# Side-chain swaps in a nanobody against a DUF4878 domain-containing protein

Target, a DUF4878 domain-containing protein from a Gammaproteobacteria bacterium: MKKTITLLMILVVSGLAYASNNPSDIIFNYYDALNIGDYKKAYSYLSQERKSVIKENEYVSFHEKAPYKEVYDQFIKYELIKEAILEDTAILELKTKIPAQSIILPIFYSASYMETDTPAGKEELSKFVKKRLKEIGKDVPILYVYGDIVVNMVKENGEWKLAKNKDPQ

Starting nanobody (VHH), the binder: QVQLVESGGGLVQAGGSLRLSCAASGITLSSFANAWYRQDPGKQRALVARIIGENIKFYDDSVKGRFTISRDNAKNTVHLQMNSLKPEDTAVYYCNALYIMTGDEYWGQGTQVTVSS

Predicted complex (target, then binder):
């Protein structure tokens, strides 16, 4: 007996901008920037502390050279579970949802012939994977895997930014 | 317990070469961006070189063509080959590991490089 997977609330950002005063609005804008391959915009959401340790061109190169993972990560859905704000700091707890690897990875392997080192190639791969998931879903239920992530945020000059996670020293 | 340990520093004459090594324990270096920083007396640490993944390498302009960063995944070490050394290269050199997705960093204790004229 499979555990029934409750549909999590998934915030989908359209072409309309949110009025962005909350940490949660910024984190979803950040994920949306990653999903469309706008890595310069994604970088702009990082705190000054994070920017001090990696330059924009390094950050962009990291994402561009991992095209398979970047398309795969677009299939992660995020749901805000908790938002705890204390003055200029915040901690967000999010639940993640992605199709089980037994379903999604074979689709990616069947597309290994596709060019993915450009934004256009990533978009084509993303469309291919979406189409294949829809086709498979007609015959079998799509199983999902759930996870949890924690995001630390800081307010800088009136804007919420993604901070470093607290690291062990 | 994460630990980064540098070695290979020392005294060398201008025009000479040194190879710095950084051995990591408690993390797998290939999951991180790996870097060498330097610190001149009274100054902040400055990036010298960074390697991301297998082939993405960045260098400070002052060391391009002279220094080479590399990683040995089997030994879990990162290296800095320093050729054509100049007195201006004299500094404490630090190994750094950065997890790009979170911004978290680990640092070594540093190794002194001294280049005499």

The site comprised a helical stretch of the target, from about E49 to K69, and its C-terminal loop, A163 to Q169. In the starting binder, CDR2 lay against the helical stretch, with binder R50 forming a salt bridge to target E58, while CDR3 reached both the helices and the loop. Residues are numbered sequentially along each chain, not by an antibody scheme.

All structures and outcomes were computed, and none rests on a binding measurement. Each variant was built from and compared with the reference, the best design up to that point.

## 1. G103->Q

The CDR3 swap G103->Q was predicted to be severely damaging. The glycine had only grazed target R50 and K164, yet with glutamine the binder could not be placed reliably. Glycine may fit a space too tight for a side chain, or permit a backbone turn that the loop needs.

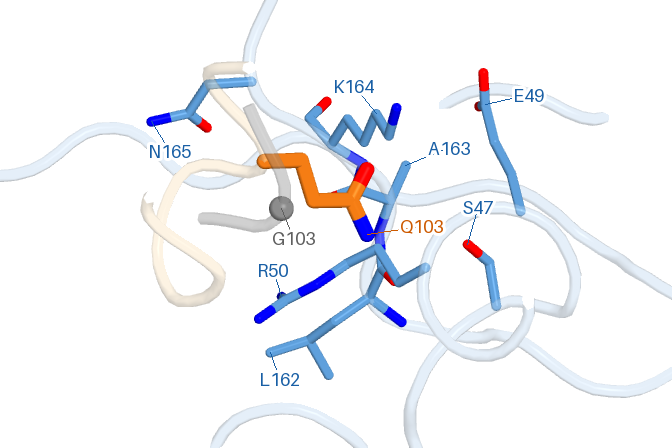
G103->Q laid onto the earlier pose near target R50 and K164, with the old side chain gray, the new one orange and target residues blue. Here and below, any dashes link polar atoms that lie close in one sampled model; the description keeps to bonds found in a majority of the models.

## 2. M101->E and E105->F

With M101->E and E105->F, both in CDR3, the variant was expected to be a stronger binder, and it became the reference. Binder E101 kept the backbone hydrogen bond to target R50 and the contact with F62, gave up H63, and formed a salt bridge with K69. Binder F105 traded the salt bridge to target K164 for packing against that residue and E49, while staying on V53.

Elsewhere, binder framework residue Y37 gained a hydrogen bond to the target V53 backbone, while binder I52 and I56 lost touch with target E58 and S61, respectively. The new charge pair and the broader nonpolar surface could each have helped, but neither swap was tested alone.

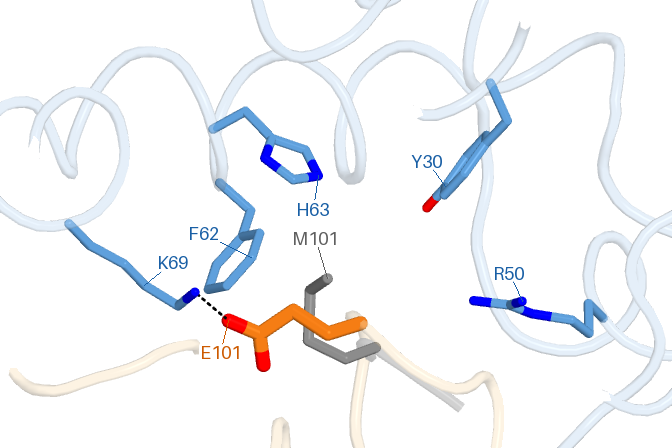
M101->E with target R50, F62, H63 and K69.

## 3. L98->G

L98->G, in CDR3, was expected to give a much weaker binder. The leucine had rested against target V53 and I54, and without it no dependable pose emerged. The swap probably removed a hydrophobic anchor and may also have loosened the loop.

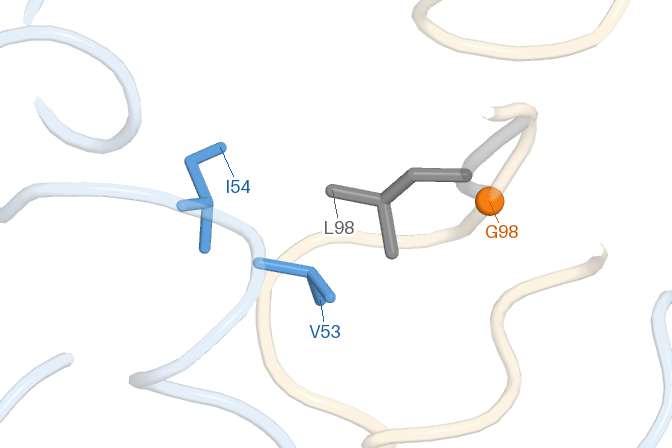
L98->G overlaid on the earlier pose beside target V53 and I54.

## 4. F32->Y

The CDR1 swap F32->Y was predicted to be advantageous and was carried into the reference. The phenylalanine had made no lasting target contact, whereas the tyrosine lay against target D167 and hydrogen-bonded to it. Binder F58 also gained contact with target S61. The added hydroxyl probably accounted for the benefit, giving the acidic side chain a donor while preserving the ring.

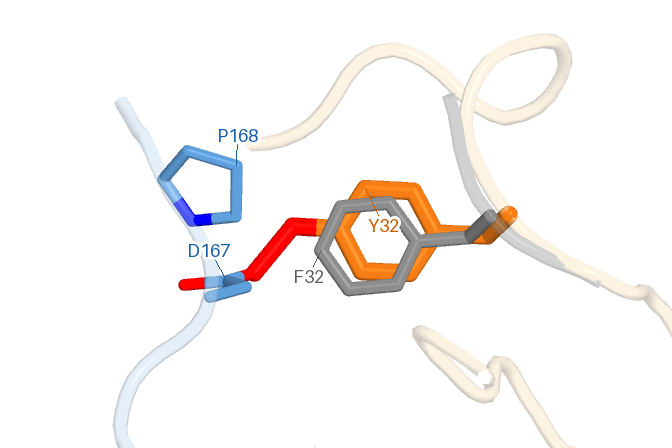
F32->Y with target D167 and P168.

## 5. R50->H and F105->K

Pairing R50->H in CDR2 with F105->K in CDR3 was predicted to be highly damaging, and the binder's placement became uncertain. Binder R50 had hydrogen-bonded to the target V53 backbone and formed a salt bridge with E58, a role for which histidine is short and mostly uncharged. Lysine replaced a ring lying on target E49 and V53, and may have brought positive charge near K164. Either swap could have caused the loss.

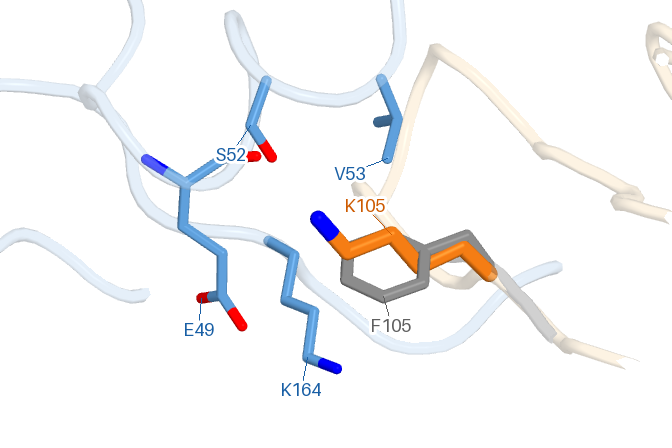
F105->K superimposed on the earlier pose with target E49, V53 and K164.

## 6. I27->L and G103->F

The variant carrying I27->L in CDR1 and G103->F in CDR3 was expected to be a far weaker binder. Binder I27 had only brushed target D167, and G103 had been similarly marginal against target R50 and K164. No trustworthy pose remained. Given variant 1, the bulky ring at 103 was the likelier cause, although I27->L could not be excluded.

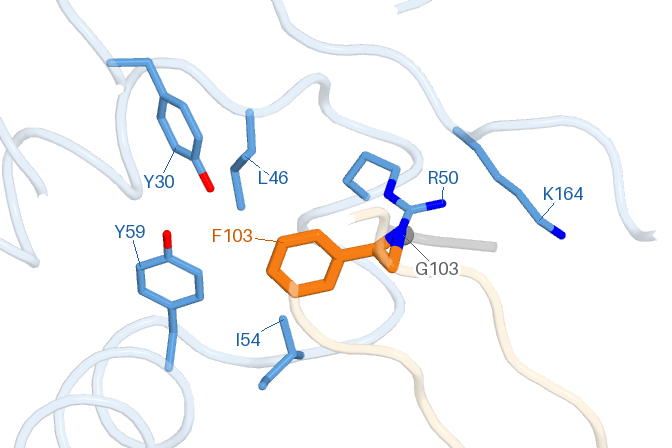
G103->F among target Y30, R50, I54, Y59 and K164.

## 7. Y99->F

Y99->F, in CDR3, was predicted to be damaging. The tyrosine had lain against target D167 and P168, but phenylalanine held no persistent contact. Binder Y32 also lost its hydrogen bond and packing with target D167, and binder F58 left target S61. Although Y99 had shown no hydrogen bond to the target, its hydroxyl may have helped organize this polar edge of the interface.

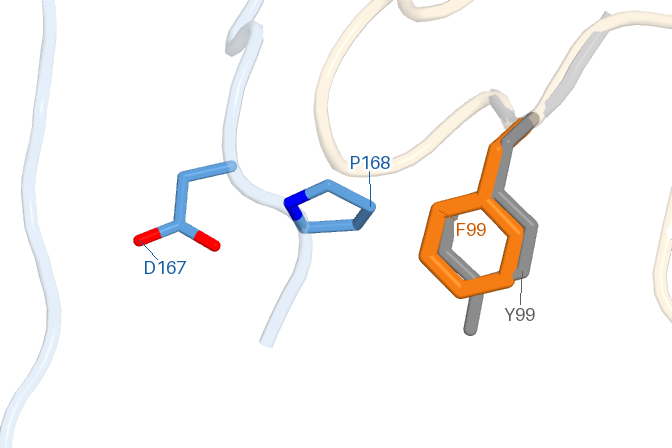
Y99->F beside target D167 and P168.

## 8. Y99->L

A weaker binder was expected from Y99->L. Leucine did not maintain the contacts with target D167 and P168, and binder Y32 again let go of D167. A hydrogen bond to the target N165 backbone was lost at binder T102 and gained at binder D104. With variant 7, this suggested that hydrophobic bulk alone could not replace tyrosine here.

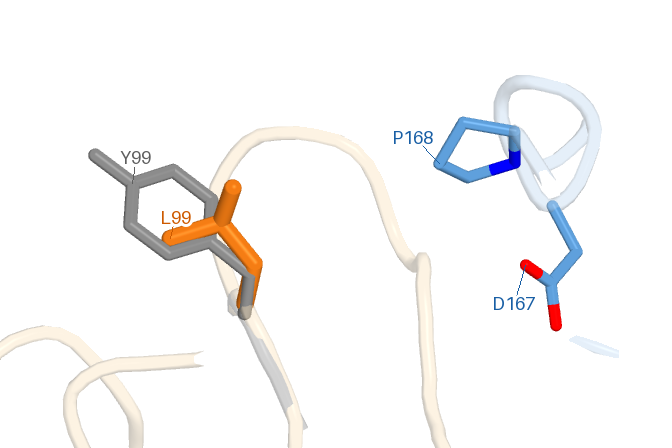
Y99->L beside target D167 and P168.

## 9. D104->Y

The CDR3 swap D104->Y was predicted to be damaging. The aspartate had contacted target N165, K166 and D167 and hydrogen-bonded to the D167 backbone, despite the nearby like charge. Tyrosine removed that repulsion but lost the hydrogen bond, lying instead against target K164 and D167. Binder Y32 and Y99 stopped packing against target D167, and binder T102 lost a hydrogen bond to the target N165 backbone. The large ring may have displaced the target loop from these partners.

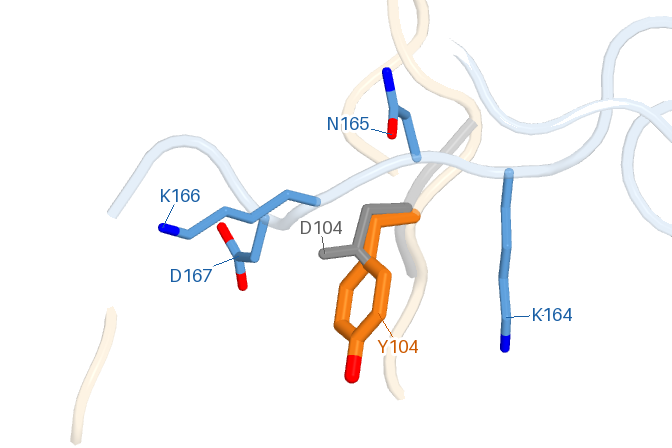
D104->Y with target K164, N165, K166 and D167.

## 10. L98->S

With L98->S, the binder was expected to be much weaker. It adopted a different pose, in which the serine had left target V53 and I54 and only skimmed F62. Like glycine, a small polar residue apparently could not cover the hydrophobic patch.

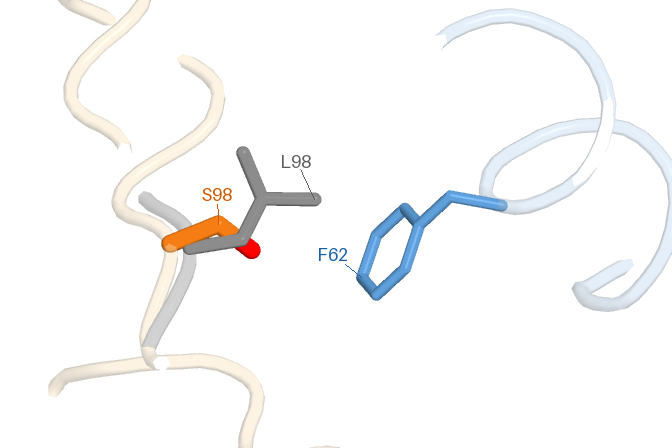
L98->S near target F62, with the old binder laid onto the new pose.

## 11. I52->K

I52->K, in CDR2, was predicted to be damaging. Lysine kept the isoleucine's contact with target F62 but formed no salt bridge with nearby E58. Binder R50 and I56 gained contact with target F62, and binder T102 gained a backbone hydrogen bond to target R50. However, binder Y32 and Y99 lost their packing against the target's C-terminal loop. A small shift across the site may have cost more than it gained.

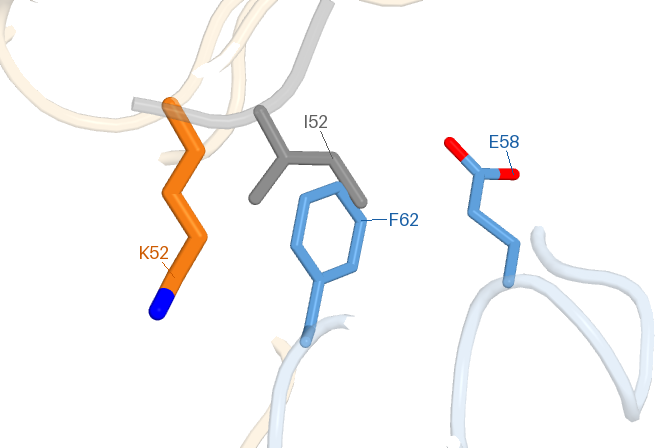
I52->K with target E58 and F62.

## 12. I100->L and G103->D

Together, the CDR3 swaps I100->L and G103->D were predicted to be severely damaging, leaving the pose unresolved. Binder I100 had nestled against target I54, Y59 and F62 with its backbone hydrogen-bonded to target R50, and leucine's different branching may have fitted poorly. Aspartate at 103 offered no rescue despite the nearby target R50 and K164. Because losing the glycine had been enough in variant 1, the effect of I100->L remained unknown.

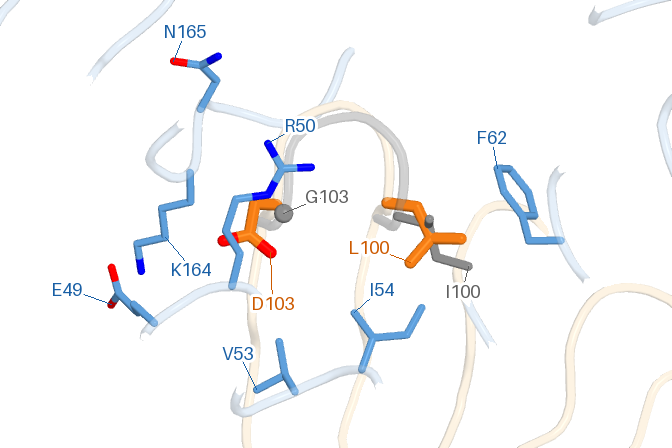
I100->L and G103->D placed on the earlier pose with target R50, I54, F62 and K164.

## 13. I52->Y and T102->W

Combining I52->Y in CDR2 with T102->W in CDR3 gave a variant expected to be a weaker binder. Binder Y52 stayed on target F62 and added a hydrogen bond to E58. Binder W102 reached target I149 and kept the backbone pairing with N165, but lost the threonine's side-chain hydrogen bond to that backbone and its contact with K166.

Binder D104 gained a backbone pairing with target N165, and binder W107 met target V53. Meanwhile, binder Y32 parted from target D167, and binder Y99 from target P168. These losses may have outweighed the gains, though neither swap could be singled out.

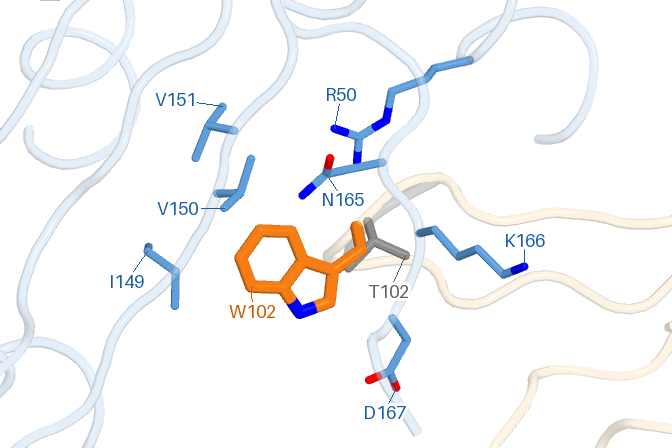
T102->W with target I149, N165, K166 and D167.

## 14. L98->R and D104->Y

The CDR3 pair L98->R and D104->Y was predicted to be highly damaging, and no reliable pose was obtained. Arginine put a charge where leucine had covered target V53 and I54, while tyrosine replaced the aspartate lying along target N165 to D167. D104->Y alone had done less harm, so L98->R probably added to the loss.

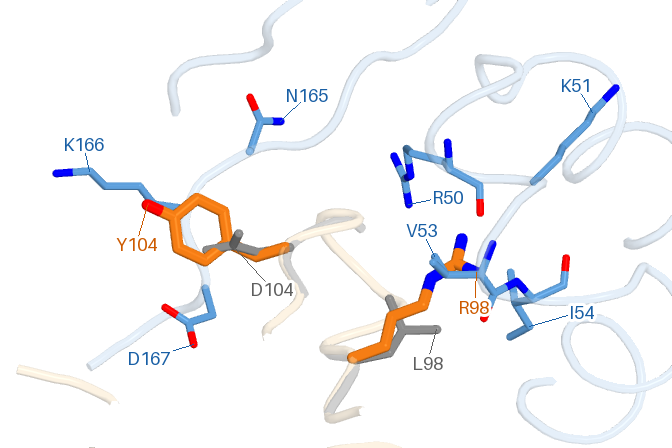
L98->R and D104->Y overlaid on the earlier pose with target V53, I54, N165 and D167.

## 15. K57->T and D104->A

K57->T in CDR2 and D104->A in CDR3 were together predicted to be advantageous, and this variant became the reference. Binder position 57 had no sustained target contact before or after. At 104, alanine stayed against target D167, shedding the like charge along with the backbone hydrogen bond and the contacts with N165 and K166. Binder T102 gained a hydrogen bond to the target K166 backbone, and binder Y106 gained one to target Q169.

Removing the repulsion without the bulk of tyrosine may have let the target loop settle, although a contribution from K57->T was not ruled out.

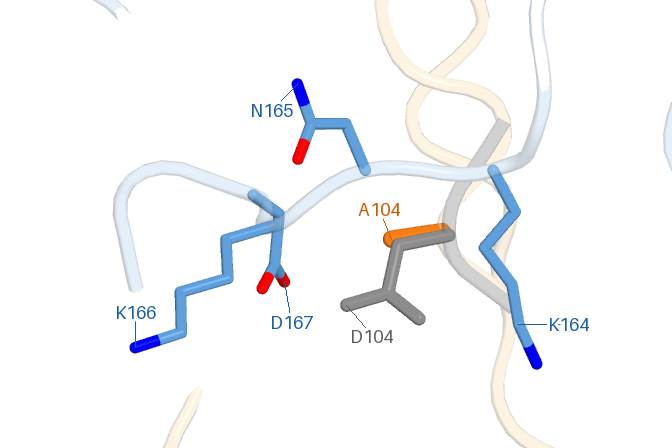
D104->A with target K164, N165, K166 and D167.

## 16. E54->R

The CDR2 swap E54->R was predicted to be tolerated, with essentially no change, and was not carried forward. Neither side chain engaged the target steadily, which probably explained why reversing the charge mattered so little. Binder F58 lost its contact with target N57 at no evident cost.

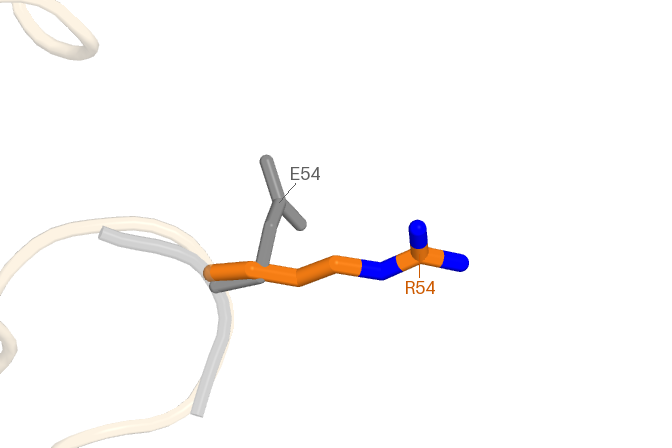
E54->R, with no target residue close enough to be drawn.

## The final design and what the target wants

Variant 15 was the best design overall and was expected to be a much stronger binder than the start, with a confidently modelled interface. It carried F32->Y, K57->T, M101->E, D104->A and E105->F.

Final sequence: QVQLVESGGGLVQAGGSLRLSCAASGITLSSYANAWYRQDPGKQRALVARIIGENITFYDDSVKGRFTISRDNAKNTVHLQMNSLKPEDTAVYYCNALYIETGAFYWGQGTQVTVSS

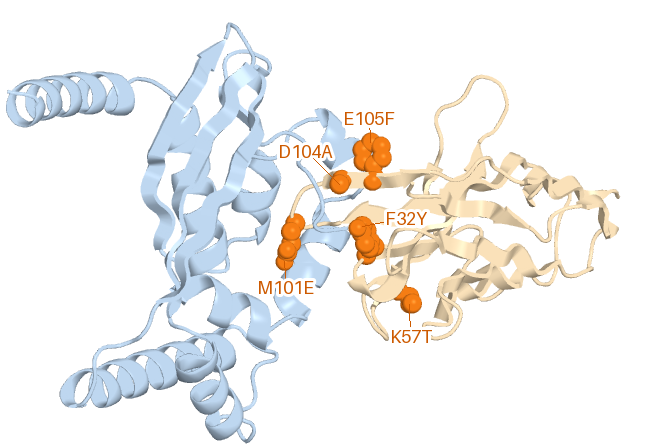
The final complex, with the target pale blue, the binder pale orange and side chains that differ from the start shown as orange spheres.

On the helical stretch, the predictions favored hydrophobic cover, with binder L98 on target V53 and I54, and binder I52 on target F62. Binder I100 against target I54, Y59 and F62, and binder F105 against target V53, extended that cover. Binder R50 and E101 supplied opposite charges for target E58 and K69. Positions 50, 100, 101 and 105 were changed only in pairs, so their individual roles were less certain.

At the target's C-terminal loop, the predictions favored tyrosines at binder 32 and 99 around target D167 and P168. The best design also had a small hydrogen-bonding residue at binder 102 and a small uncharged one at 104, both supported by paired swaps. Glycine at binder 103 appeared necessary despite its slight contact.

The predictions argued against a side chain at binder 103, a small or charged residue at 98, lysine at 52 and a large ring at 104. They also disfavored new contacts that came at the expense of the tyrosines' hold on target D167.